# Replacements in a nanobody designed against MraZ

The target is the transcriptional regulator MraZ from Eubacteriales.

Target sequence: MLIGQYKHNVDLKGRLIMPQKFRDDLGETYIVTRGLDSCLFVYPMKEWEVLAERIKALPMAKGRELQRFFFANAEEVVTDAQGRMLIPANLRQYAGLKKEAVVIGSLTRVEIWDRQSWENACENLTGSAVEEAMIELGF

Starting nanobody, numbered sequentially along the chain: QVQLQESGGGLVQPGGSLRLSCAASGDTSDIVQMGWYRQSPGKQRELVATITDDGLIGHVYSVKGRFTISRENAKNAWYLQMNSLKPEDTGVYYCHAQFRYYPPSWGQGTQVTVSS

Backbone model:
């Protein structure tokens, strides 16, 4: 289970420290791709395969859109000996990553956000909005 | 624009060794990470090993201890030394380079076949 948040800098070469707590769950190799809300999604290989099977099961028109969004931009990455991962340049550009990044656990995946984008997203996620969604989904 | 050329593949018996080479030409100054991927018959391409421009090695789960990645900066080249080869290592091996500012480059691939 991936939980928590960590603040790390992206270095000049596009690398950031993957928190040690996430590395055990991610494994030696894992997938980085486009996320929703202009962030990056990072999947352990097991969870990536689950996503792939779900997308294959969708009607062709919707399945193609998701394949293009997530799979065409996906890259298999590793953590180096200093705990760094290289974020591909096109993905850094998509997420608007500057110097300061926030790395969060989101149950089955890790997410990488530009710090400002994360703060903006958190301001828009209110307790009232969350409570309303929970009631709607039967919580 | 960077062009990558693999060499050193071939047919080898189980327990044997091969050394794969990747030579990079063109504008190599922005290479940040170098590596090797392989694609076994009927499987997806998988990462084998990486090494950063500052010499740090990424890990290869399934081949740890049998394969070694190294680099030779003066020649813009990197190598995959493969020892104790098994039939499971059969596949096409691709060299791979990542850059600071533009998409990765891939080699054409070199065949490695391990059989008795």

All structures and changes in binding described here are computational predictions, not experimental observations.

## Leucine in place of Asp53, phenylalanine in place of Leu56

With these two replacements in its CDR2 loop, the nanobody is predicted to bind more weakly. The pair removes a charge and adds hydrophobic bulk, but neither the starting design nor the variant has a reliable placement on MraZ, so contacts cannot explain the result.

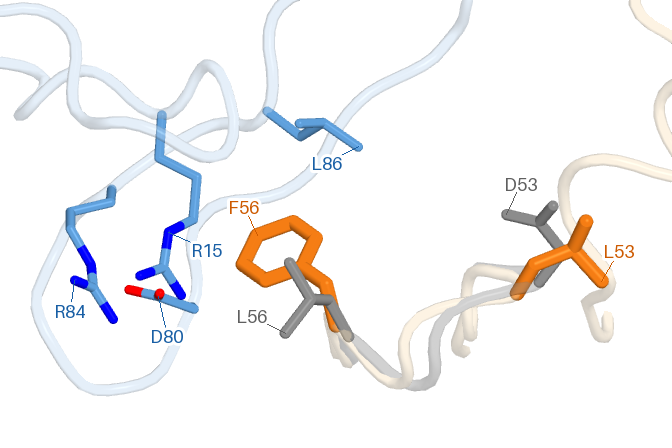
Leu53 and Phe56 near target Arg15, Asp80, Arg84 and Leu86, with the old binder overlaid on the new pose (old side chains gray, new orange, target residues blue). These views use one predicted model apiece and draw its polar contacts as dashes; the text follows the consensus of the predictions, so the two can differ.

## Serine in place of Thr52, glutamate in place of Gln98

The predicted effect is negative. CDR2 loses a methyl group and CDR3 gains a negative charge. The binding position remains uncertain, leaving the cause open, and the starting design is retained.

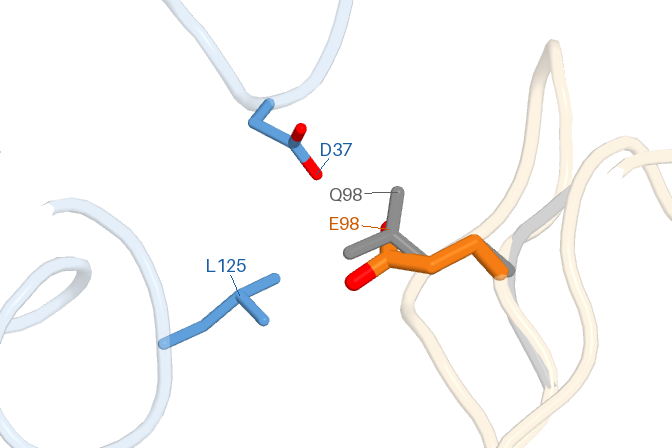
Glu98 with target Asp37 and Leu125, the old binder overlaid on the new pose.

## Threonine in place of Val32, phenylalanine in place of Leu56

This variant is predicted to bind more weakly than the start. Threonine makes CDR1 more polar with little change in size, while phenylalanine enlarges position 56. Again there are no dependable contacts to interpret.

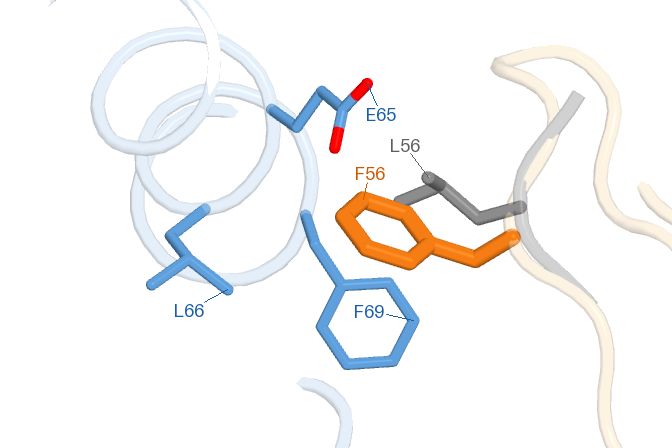
Phe56 with target Glu65, Leu66 and Phe69, the old binder overlaid on the new pose.

## Threonine in place of Ile57, leucine in place of Arg100

The predicted effect is positive, and both replacements are carried forward. The nanobody now has a defined position: Leu100 in CDR3 packs against the target's Lys13 and forms a backbone hydrogen bond to its Arg92. Thr57 in CDR2 makes no consistent contact. Removing a positive charge beside two basic residues plausibly helps, although the replacements are not separated here.

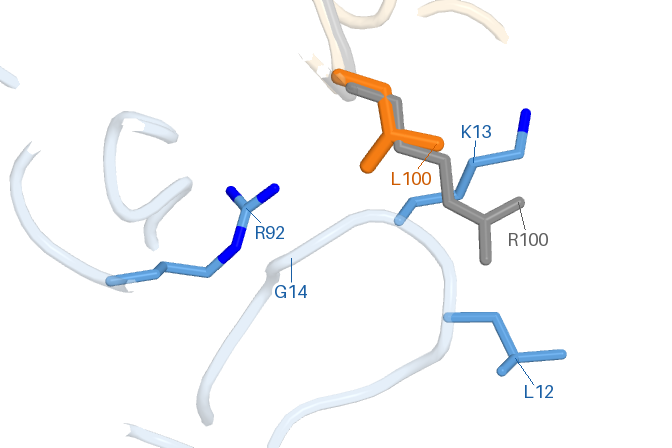
Leucine in place of Arg100, beside target Leu12, Lys13, Gly14 and Arg92.

## Asparagine in place of Leu56, glutamate in place of Leu100

Compared with the best design so far, this variant is predicted to bind much more weakly, and its placement becomes uncertain. Leu56 had rested against the target's Asp80 and Gln82, and Leu100 against Lys13. Glutamate might seem a natural partner for lysine, but nonpolar packing on these polar side chains may matter more at one or both sites.

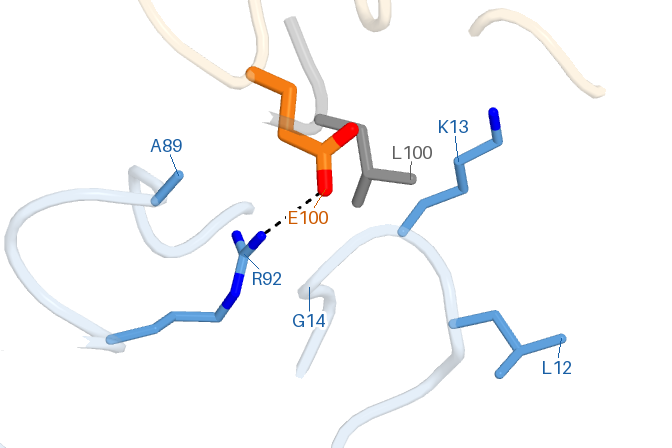
Glutamate in place of Leu100, with target Leu12, Lys13, Ala89 and Arg92.

## Alanine in place of Thr50, serine in place of Tyr101

Shortening these CDR2 and CDR3 side chains has a negative predicted effect. Thr50 only grazes the target's Val78, and Tyr101 its Ala89, yet the variant has no settled pose. Such light contacts explain little; either residue might instead support its own loop.

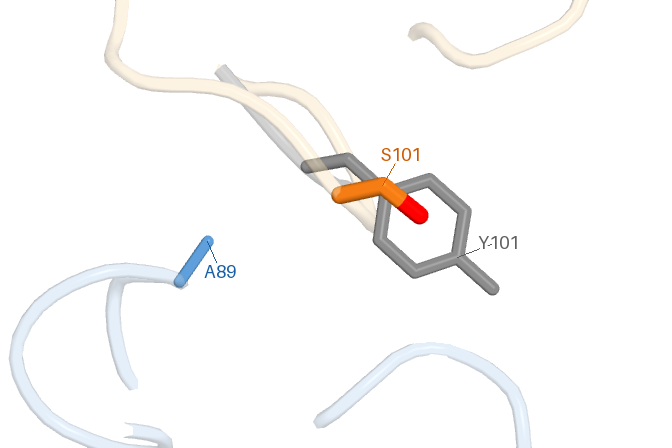
Serine in place of Tyr101, near target Ala89.

## Aspartate in place of Thr50, asparagine in place of Asp53

The predicted effect is strongly negative, leaving no reliable pose. In the best design so far, Asp53 forms salt bridges with the target's Lys13 and Arg15, which neutral asparagine cannot reproduce. A new charge near the target's hydrophobic Val78 may add to the cost.

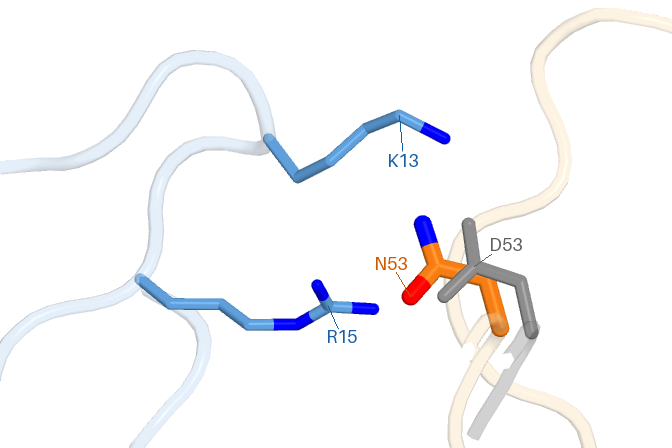
Asparagine in place of Asp53 near target Lys13 and Arg15, with the variant overlaid on the earlier pose.

## Leucine in place of Asp53, arginine in place of Leu100

This combination is predicted to bind far more weakly, with no clear placement. It removes the acid that pairs with the target's Lys13 and Arg15 and restores a positive charge near Lys13 and Arg92. Both changes probably suit this basic patch poorly.

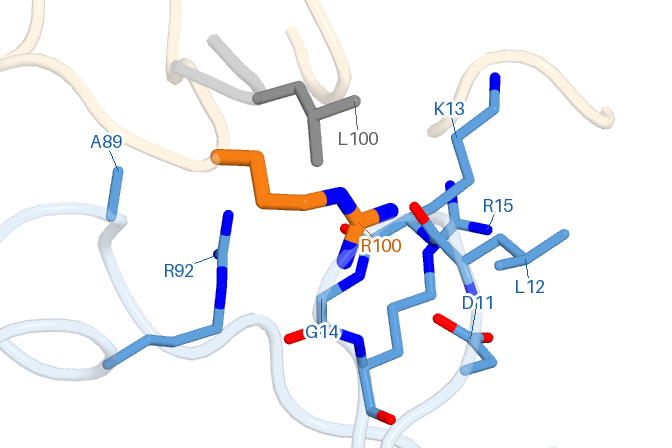
Arginine in place of Leu100 near target Lys13, Arg15 and Arg92, with the variant overlaid on the earlier pose.

## Alanine in place of Val32, serine in place of Thr52

Trimming these residues has a large negative predicted effect, and the pose becomes doubtful. Val32 packs against the target's Lys13 and Leu86, whereas Thr52 only brushes Arg15, Asp80 and Arg84. Lost packing at position 32 is a plausible cause, though serine's share is unknown.

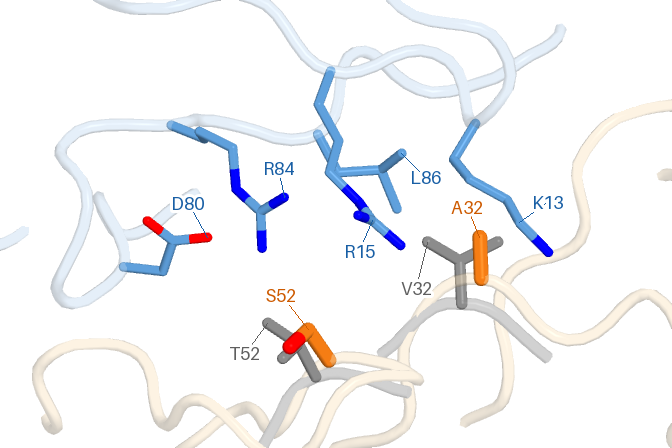
Ala32 and Ser52, with target Lys13, Arg15, Asp80, Arg84 and Leu86.

## Leucine in place of Val32, valine in place of Leu56

Although both positions stay hydrophobic, the variant is predicted to bind more weakly and lacks a dependable pose. Leucine may crowd the space by the target's Lys13 and Leu86, while the shorter valine may reach Asp80 and Gln82 less well.

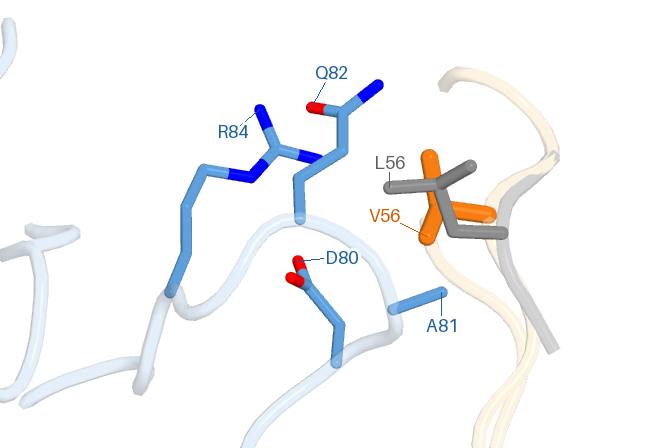
Valine in place of Leu56, with target Asp80, Ala81, Gln82 and Arg84.

## Glutamate in place of Asp53, leucine in place of Asp54

The predicted effect is sharply negative, and the binding position is again unresolved. Leucine cannot preserve Asp54's salt bridge to the target's Arg84. Glutamate keeps the charge at position 53, but its extra length may fit Lys13 and Arg15 poorly.

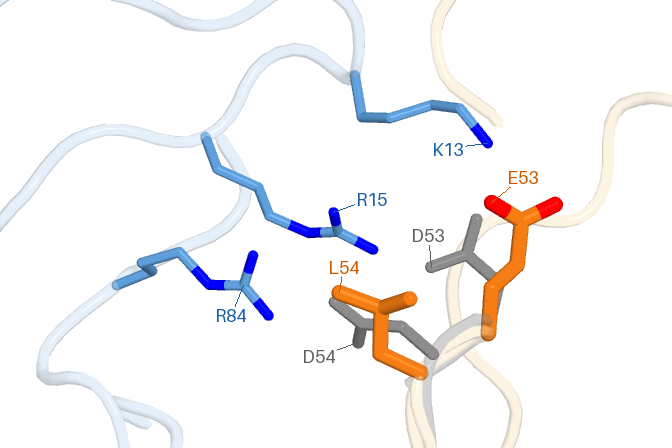
Glu53 and Leu54 near target Lys13, Arg15 and Arg84, with the variant overlaid on the earlier pose.

## Proline in place of Asp54, valine in place of Leu56

Here the nanobody is predicted to bind much more weakly, without a trustworthy pose. Proline removes the charge facing the target's Arg84 and restricts the CDR2 backbone, while valine shortens the side chain beside Asp80 and Gln82. Both variants lacking Asp54 fare very poorly, suggesting that its salt bridge matters.

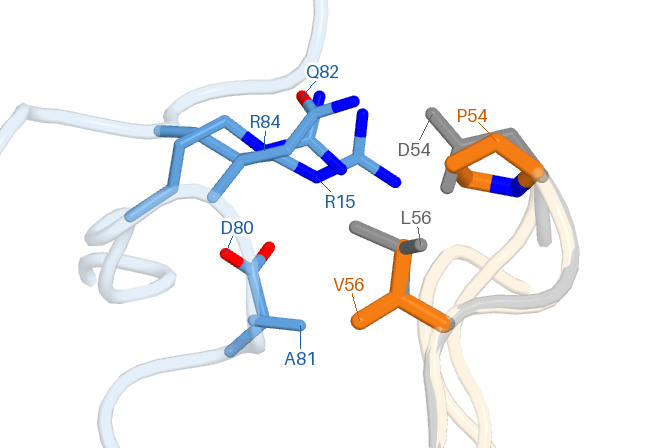
Pro54 and Val56 near target Arg15, Asp80, Gln82 and Arg84, with the variant overlaid on the earlier pose.

## Glycine in place of Leu56, glutamate in place of Pro104

For this pair the predicted effect is negative, and the placement is uncertain. Glycine leaves no side chain to pack against the target's Asp80 and Gln82. In CDR3, Pro104 lightly contacts the target's Glu75, so glutamate there could bring like charges together.

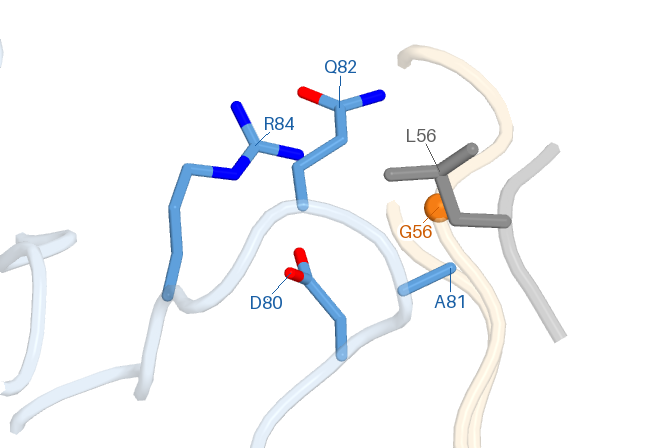
Glycine in place of Leu56, with target Asp80, Ala81, Gln82 and Arg84.

## Asparagine in place of Gln98, serine in place of Pro104

This CDR3 variant is predicted to bind much more tightly and becomes the best design so far. Asn98 retains glutamine's packing against the target's Leu86 and adds a hydrogen bond to Glu75. Ser104 turns proline's marginal contact with Glu75 into another hydrogen bond. Small neutral donors appear to suit this carboxylate, though the gain cannot be divided between them.

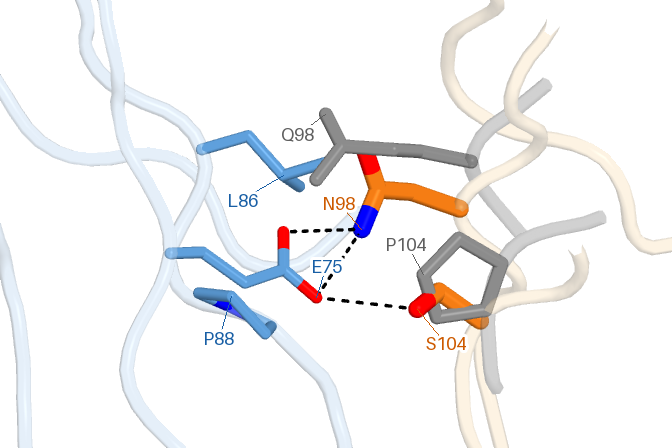
Asn98 and Ser104, with target Glu75, Leu86 and Pro88.

## Isoleucine in place of Leu56, threonine in place of Gly58

The predicted effect is strongly positive, and both CDR2 replacements are kept. Ile56 packs against the target's Asp80 and Gln82, as leucine did. Whereas Gly58 had no steady contact, Thr58 rests against the target's Val78, and the binder's Thr50 loses its contact with that valine. Threonine may cover Val78 better from position 58, but isoleucine's shape could also contribute.

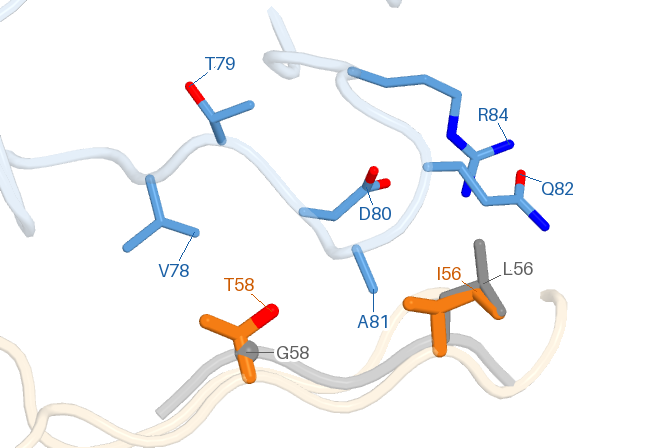
Ile56 and Thr58, with target Val78, Asp80, Gln82 and Arg84.

## Tryptophan in place of both Phe99 and Leu100

With two tryptophans in CDR3, the nanobody is predicted to bind far more weakly than the best design so far. Trp99, like phenylalanine, just skims the target's Ala89 and Arg92. Trp100 keeps the Lys13 contact and the backbone hydrogen bond to Arg92, and adds packing against Leu12 and Arg92. These contacts do not explain the loss; the bulky rings might strain the loop.

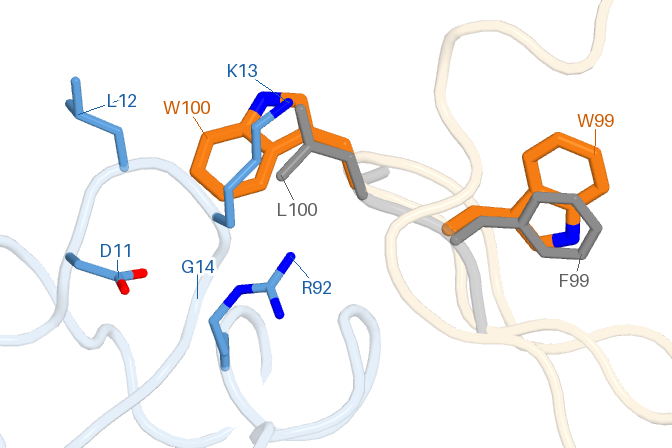
Trp99 and Trp100, with target Leu12, Lys13, Gly14 and Arg92.

## The resulting design and what MraZ favors

The best design overall carries Ile56, Thr57, Thr58, Asn98, Leu100 and Ser104. It is predicted to bind much more tightly than the start, with a confidently modelled interface.

Final sequence: QVQLQESGGGLVQPGGSLRLSCAASGDTSDIVQMGWYRQSPGKQRELVATITDDGITTHVYSVKGRFTISRENAKNAWYLQMNSLKPEDTGVYYCHANFLYYPSSWGQGTQVTVSS

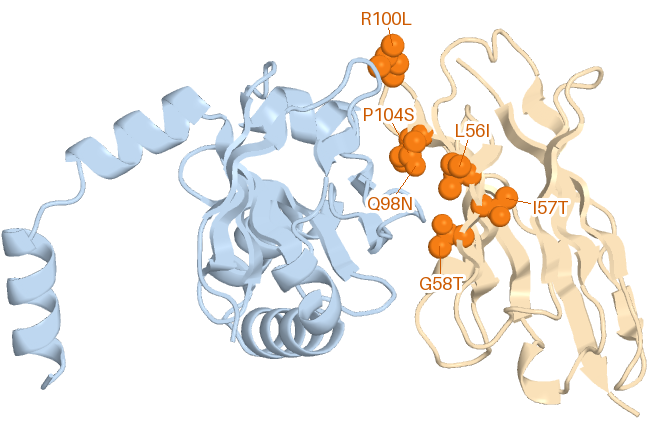
The final complex, with the target pale blue, the binder pale orange and side chains that differ from the start as orange spheres.

The predictions favor aspartates at binder positions 53 and 54, facing the target's Lys13, Arg15 and Arg84, and small neutral hydrogen-bond donors at 98 and 104, facing Glu75. They also favor moderately sized packing residues: Val32 against the target's Lys13 and Leu86, Ile56 against Asp80 and Gln82, Thr58 against Val78, and Leu100 against Lys13.

Unaltered binder residues complete the interface. Gln33 packs on the target's Leu86, while framework residues Tyr37 and Leu47 engage Glu76, and Val60 and Tyr61 engage Glu28.

Since replacements come in pairs, preferences at single positions remain inferences. With that limit, the predictions argue against removing either aspartate, resizing Val32, shortening residue 56, placing a charge at 100 or an acid beside the target's Glu75, and loading positions 99 and 100 with tryptophans.